# Side-chain chemistry at a nanobody–lipocalin interface

The target is a lipocalin-like domain-containing protein from Tamlana, possibly a single domain of it.

Target sequence: MKKVVVLFVVLSSFLWSCSGDSENGSNQETDALVGTWVAQNIETTGTATFEVLDQNITAPIAGEGYDVDFSLTFSENPNNYTTEGSFGLEISVTYLFQTVSERIDDQEFLGNGTWSKDGNVLTITENGETTVLTISELTNTSLVLTAQETETITEDGLTYESEFDLEVSFVKQ

Starting nanobody, numbered sequentially like the target: QVQLVESGGGLVQVGGSLRLSCVVSGSYSFLSPMGWYRQAPGKRREMVADILLLSLTFYAGSVKGRFTISRDNAKKTSYLQMNNVKPEDTGVYYCRLLYGGAYWGQGTQVTVSS

The predicted pose of the binder on its target:
């Protein structure tokens, strides 16, 4: 259906099934990214800022995964990725020294699609939508993906700004 | 794709109460600002209430103390409780979500009669 959260973002696009070929094994020199990665942790931190009725409100926001139970599989030739499983995310907002939290169950990470890599820049595409991630760590056994997203929306006297950092850590299966 | 559907509008007598609902379908962040706006005939659409950051609420001066905005993230729903309504509250009420852009519902008519 749709991915959630990776960018805290934004439009879901629809849906053209890619009935391309899958399942082409790579032969010789396999990229270290290729394989199945089991998620260990997902975290996000950021701030949200509002200007409304002549007030500026800035609040730190933190998110932490719970019941993390998903995997991410990369293949090549062709470069496809798939995800399976889900996680929960607990979001906490702190304002005026008080913290409120809310949990969201059964979130999916990234969906399924294609990928390309250029150095530490990982680009994935699902249904024509691209997401750019940073490979902050890649070894034979460890993968850390990070992303940063900013947003500014002004509508009818409300200005909303947000900046979030995401980090997801994996171990190779 | 995000879609918003308002409901609960109708005819209400001056001094009465009405509760509007807005259901969001599609992708949704419960941190996304949700709001209610209204448009009277011949006037610009104006802010009525906004709810930010899970629970922070803001109201236009003309409705403060009479209207209450709330949200239920489990149901992907925002509510506007309108109490002690006045003739100037007549108009089409729209819900709005800020999630990567601004999304608007189709509106629900509220008519206050004496």

Nothing here is measured in a laboratory: every structure and outcome is a computational prediction.

## CDR2 and the tip of CDR3

The first candidate makes two CDR2 edits, L to V at position 52 and L to I at position 56. The leucines rest against target F50 and Y95, respectively. The pair is predicted to be neutral, and the starting design stays. Both replacements keep the same partners, suggesting some tolerance for similar aliphatic side chains.

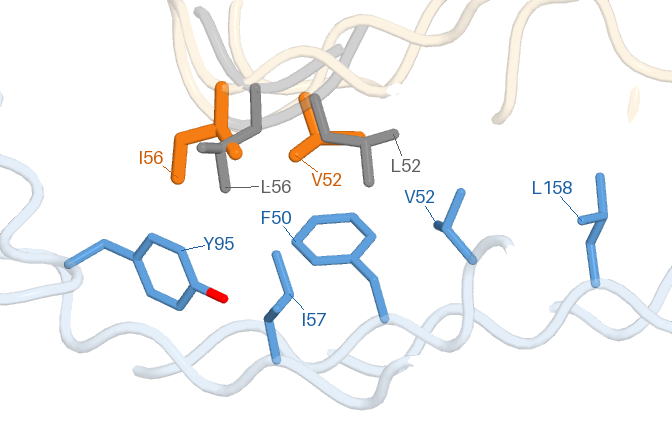
L to V at position 52 and L to I at position 56 near target F50 and Y95, with old side chains gray, new ones orange and target residues blue. In every panel, a dashed line is a polar contact in that particular model; some don't hold up in repeat predictions, and the text doesn't count them.

In CDR3, the next edit is G to N at position 101, where glycine grazes target E151 and I153. The candidate ranks about level and is not kept. Asparagine only brushes I153, apparently adding little.

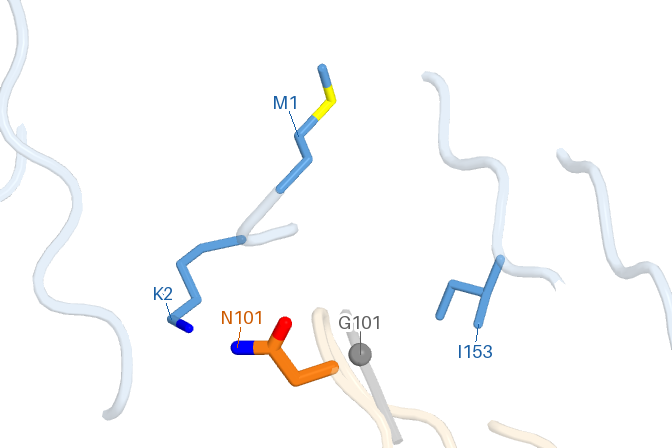
G to N at position 101, with target M1, K2 and I153.

L to D at position 52 puts a carboxylate where leucine meets target F50. Predicted binding is far worse, and no reliable pose emerges. Burying a charge against an aromatic ring probably costs hydration without offering a compensating partner.

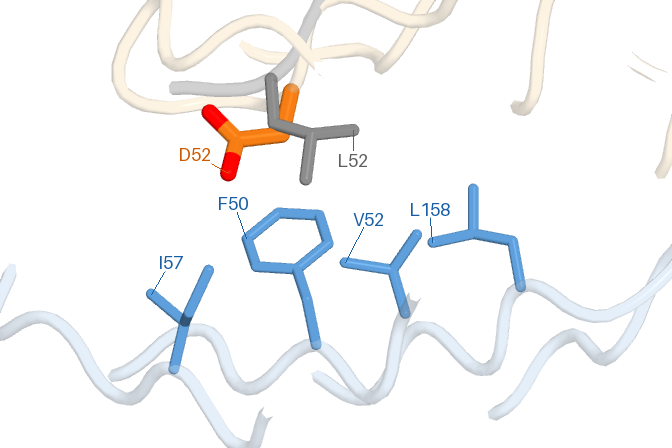
L to D at position 52, overlaid on the earlier pose, with target F50, V52 and I57.

Further along CDR2, F to M at position 58 replaces a ring lying against target V52, L53 and I57. This candidate is predicted to bind better and becomes the best design so far. Methionine keeps those partners, while binder M47 gains target V52 and binder L98 gains target Y160. A flexible chain may let the surrounding hydrophobic surfaces settle together more closely.

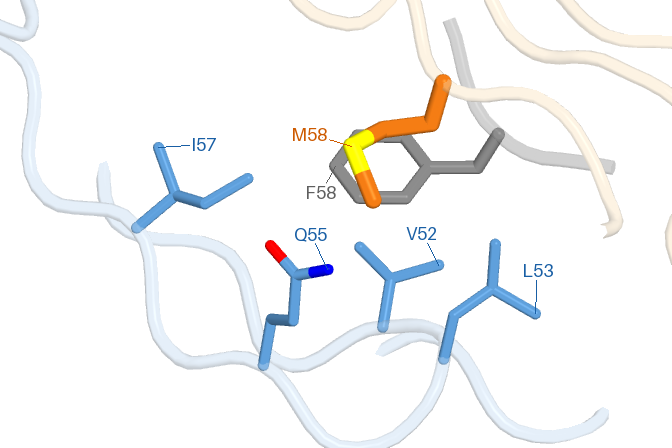
F to M at position 58, with target V52, L53, Q55 and I57.

## Contacts across the three loops

One candidate combines F to L at position 30, L to R at position 31, L to F at position 54 and A to L at position 102. On the target, the old residues touch I91 and I104, L7 and I91, V93 and E102, and E155, respectively. It ranks far worse and has no dependable pose. Arginine beside hydrophobic I91 is a plausible liability, but the edits cannot be separated.

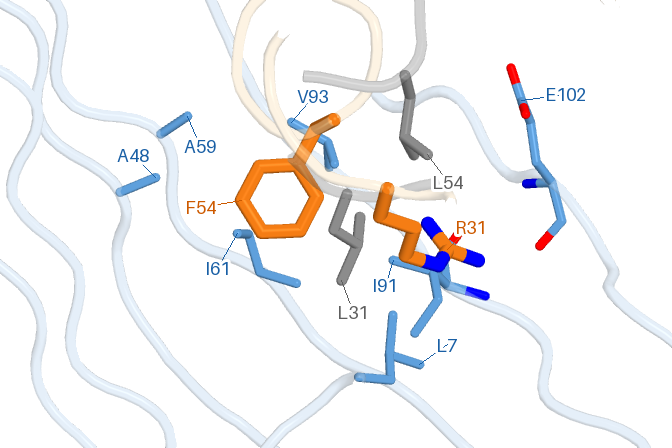
L to R at position 31 and L to F at position 54, overlaid on the earlier pose, with target I61, I91, V93 and E102.

D to Y at position 50 is paired with L to V at position 53. The aspartate hardly reaches target L158, whereas the leucine contacts target A48, F50, I61 and V93. The modelled interaction is essentially unchanged, so the pair is set aside. Tyrosine engages target F50 and L158, but valine retains only I61 and V93. The pose also shifts, and binder R45 loses its salt bridge to target D156, so gains and losses may cancel.

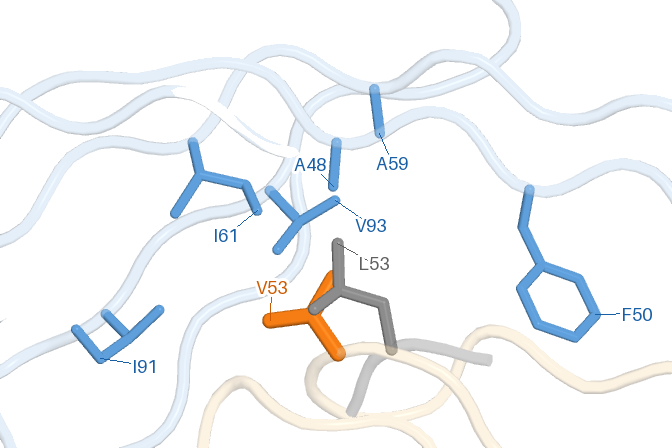
L to V at position 53, with target A48, F50, I61 and V93.

The next candidate carries L to P at position 52, Y to R at position 59, G to S at position 100 and G to Y at position 101. Binder L52 contacts target F50, and the backbone of binder G100 hydrogen-bonds to target E151. Binder Y59 skims target L53, as binder G101 does target E151 and I153. The combination is predicted to be strongly deleterious, with no trustworthy pose. Proline could distort CDR2, and replacing both glycines could strain CDR3.

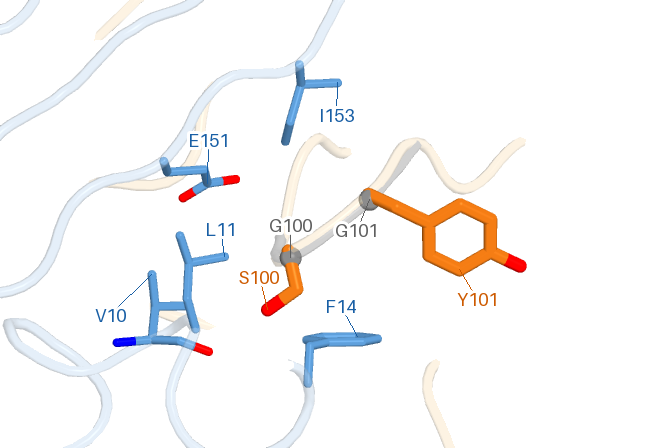
G to S at position 100 and G to Y at position 101, overlaid on the earlier pose, with target E151 and I153.

Another combines L to Q at position 31, L to I at position 54, G to Y at position 101 and Y to D at position 103. Binder L31 touches target L7 and I91, and binder L54 touches target V93 and E102. The glycine is peripheral, and binder Y103 has no consistent partner. Predicted binding falls sharply, and the placement is uncertain. Glutamine may suit the nonpolar surroundings poorly, though any of the edits could contribute.

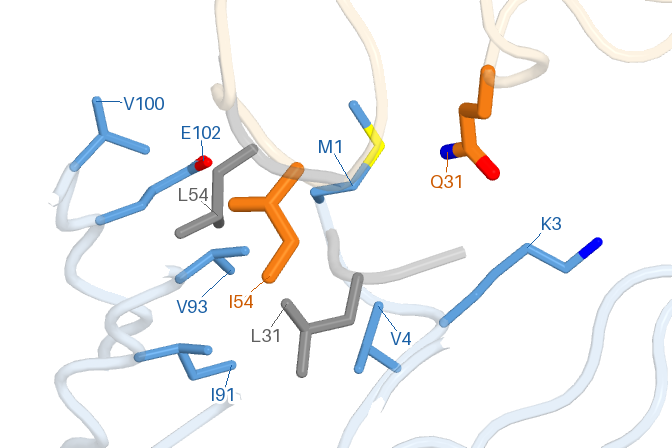
L to Q at position 31 and L to I at position 54, with target I91, V93, V100 and E102.

D to Y at position 50 and L to V at position 53 return, joined by L to I at position 52 and G to R at position 100. At the added sites, leucine meets target F50 and the glycine backbone bonds to target E151. The modelled interaction gets stronger, and all four edits are carried forward.

Binder Y50 and V53 make the contacts seen earlier, while binder I52 spans target F50 and I57. Arginine keeps the backbone bond, touches target V10 and forms a salt bridge with target E149. Since the first pair alone is predicted to be neutral, the gain probably involves the added packing, the charge pairing or both.

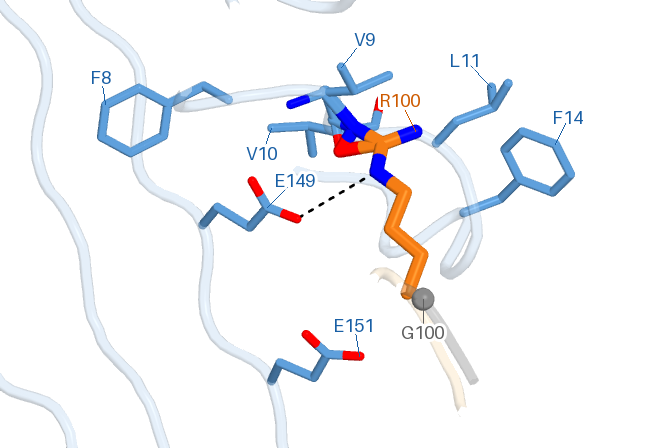
G to R at position 100, with target V10, E149 and E151.

S to N at position 55 accompanies L to V at position 98. The serine is just within reach of target V100, while the leucine lies against target I153, L158 and Y160. This candidate ranks much worse. Asparagine merely grazes target E102, and valine keeps only Y160. The pose shifts and binder Y50 loses target F50, suggesting that valine is too short to support this patch, although its effect is not isolated.

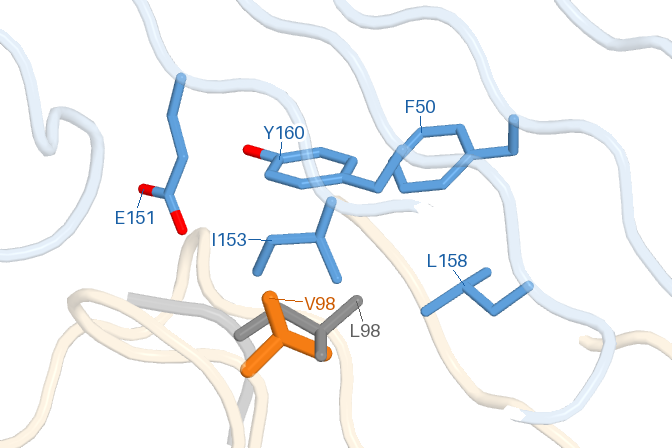
L to V at position 98, with target I153, L158 and Y160.

The following candidate makes L to F at position 54, L to M at position 56, Y to E at position 59 and G to L at position 101. Binder L54 covers target I91 to V93 and V100 to E102, and binder L56 meets target I57 and Y95. Binder Y59 brushes target Q55, and the glycine backbone now bonds to target E151. The result is a far weaker modelled interaction. Methionine adds target A59, but phenylalanine loses S92 and V100, glutamate finds no steady partner, and the backbone bond from position 101 disappears. Poorer fit in either loop could be responsible.

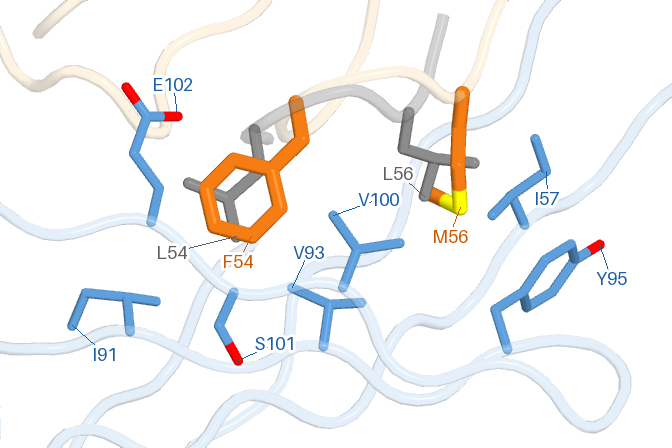
L to F at position 54 and L to M at position 56, with target I57, V93, Y95 and E102.

## CDR1 and the target strands

F to L at position 30 comes with L to Y at position 31. The phenylalanine contacts target I91 and I104, and the leucine contacts target L7, I91 and F164. The pair is predicted to be beneficial and enters the best design so far. Binder L30 keeps the same partners, while binder Y31 lies against target T44, I61, I91 and F164 and hydrogen-bonds to T44. Tyrosine plausibly suits a hydrophobic patch with a polar rim, though the credit belongs to the pair. Binder L98 also gains target F50, and binder R100 forms a salt bridge with target E129.

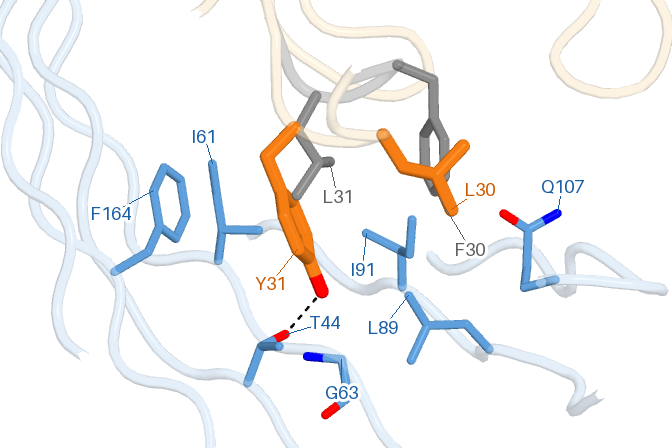
F to L at position 30 and L to Y at position 31, with target T44, I61, I91 and F164.

Y to L at position 31 removes that tyrosine, alongside L to M at position 98, where leucine touches target F50, I153, L158 and Y160. The candidate is predicted to bind far worse. Position 31 loses target T44 and I61, and methionine misses target F50 and Y160. Either loss could explain the decline.

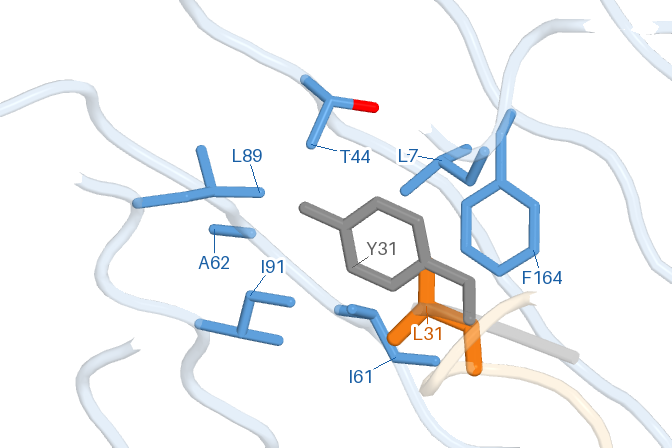
Y to L at position 31, with target T44, I61, I91 and F164.

P to M at position 33 replaces a proline set against target F50 and Y160. The ranking drops steeply, with no convincing pose. Proline's compact ring probably fits between the aromatics while constraining CDR1, roles that a long, flexible chain would struggle to fill.

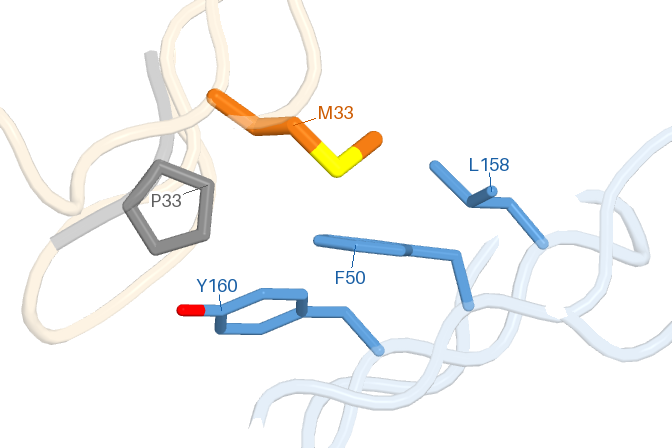
P to M at position 33, with target F50, L158 and Y160.

## Around target F50 and the CDR3 base

M to F at position 58 restores the original ring where methionine now touches target F50, V52, Q55 and I57. Predicted binding is worse, so methionine stays. Phenylalanine has the same partners, so local contacts do not explain the difference. Elsewhere, binder L54, L98 and R100 lose target I91, F50 and E129, respectively, hinting that the rigid ring alters how the nanobody sits.

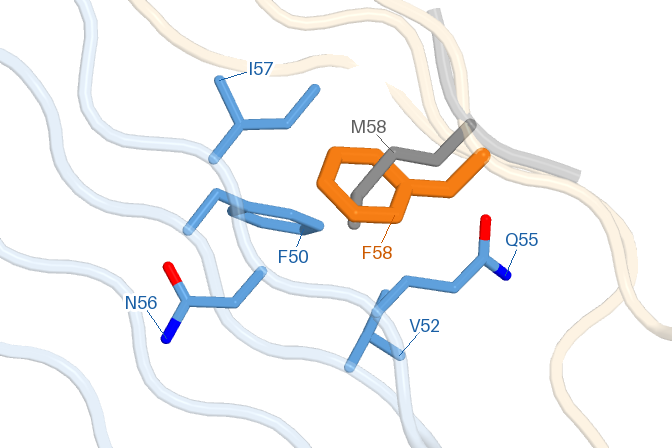
M to F at position 58, with target F50, V52, Q55 and I57.

Y to F at position 50 is combined with L to W at position 54. The tyrosine contacts target F50 and L158, and the leucine bridges the target stretches I91 to V93 and V100 to E102. The modelled interaction weakens. Phenylalanine preserves tyrosine's contacts, whereas tryptophan keeps only the second stretch. Excess bulk at position 54 is the likelier cause, though the missing hydroxyl may also matter.

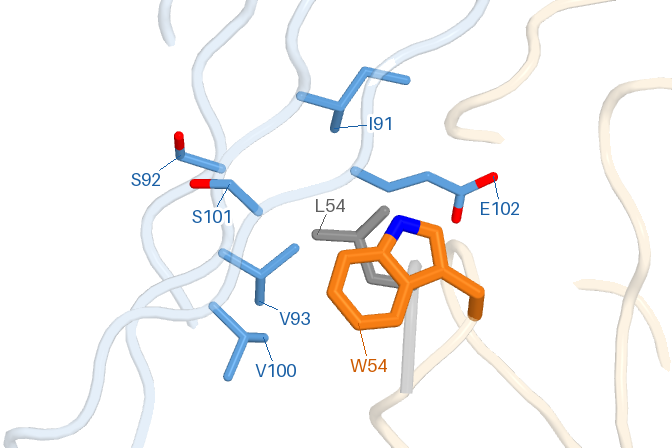
L to W at position 54, with target I91, V93, V100 and E102.

L to Y at position 98 enlarges the residue enclosed by target F50, I153, L158 and Y160. This edit is predicted to be highly deleterious and yields no reliable pose. The site probably cannot accommodate a rigid ring and its hydroxyl.

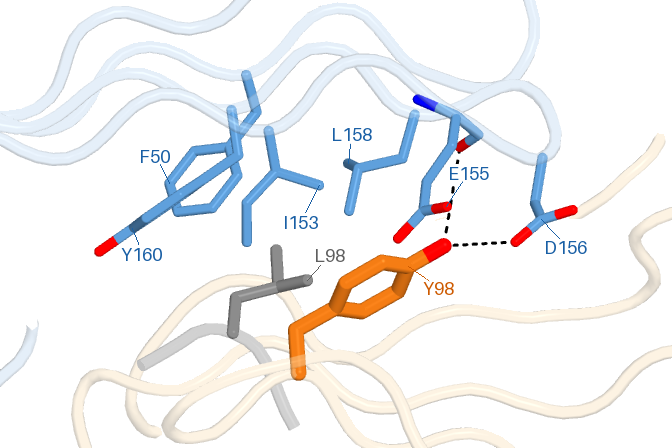
L to Y at position 98, with target F50, I153, L158 and Y160.

R to P at position 96 replaces an arginine that rests on target E155 and forms a salt bridge with it. The candidate ranks far worse. Proline makes no lasting contact, and binder L98 loses target F50 and L158. Both the lost charge pair and a distorted CDR3 base are plausible causes.

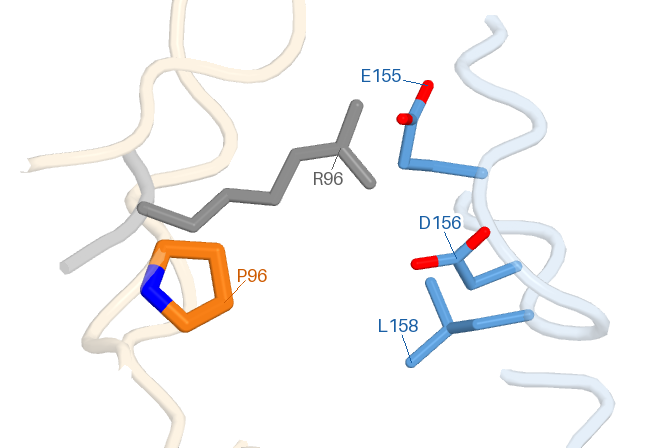
R to P at position 96, with target E155, D156 and L158.

## What the target favors

The best design overall carries L30, Y31, Y50, I52, V53, M58 and R100 as its changes. It ranks far better than the start, and its predicted interface is confident.

Final sequence: QVQLVESGGGLVQVGGSLRLSCVVSGSYSLYSPMGWYRQAPGKRREMVAYIIVLSLTMYAGSVKGRFTISRDNAKKTSYLQMNNVKPEDTGVYYCRLLYRGAYWGQGTQVTVSS

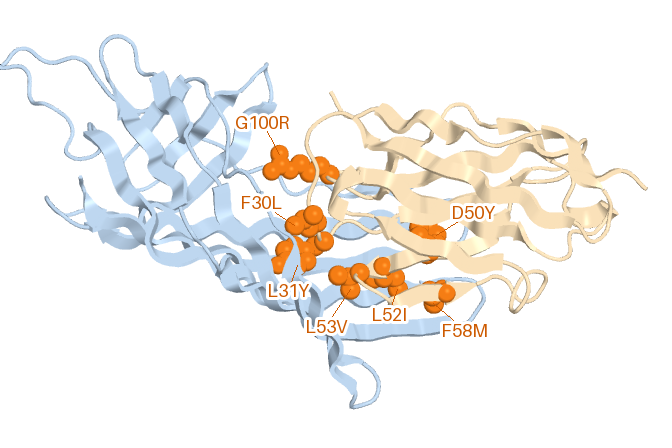
The whole final complex, with the target pale blue, the binder pale orange and side chains that differ from the start as orange spheres.

The predictions favor closely fitted hydrophobic side chains around target F50. On the binder, these are proline at 33, tyrosine at 50, an aliphatic residue at 52, methionine at 58 and leucine at 98. Along the neighboring target strands, they favor binder L30, V53, L54 and L56, with binder Y31 offering both a ring and a hydrogen bond to target T44. At the acidic edge, they favor arginine at binder positions 96 and 100, facing target E155 and E129, and backbone bonds from positions 100 and 101 to target E151.

Single edits argue against aspartate at binder position 52, methionine at 33, phenylalanine at 58, tyrosine at 98 and proline at 96. Combined edits suggest, less firmly, avoiding arginine or glutamine at 31, aromatics at 54, valine or methionine at 98, and bulky residues at 101.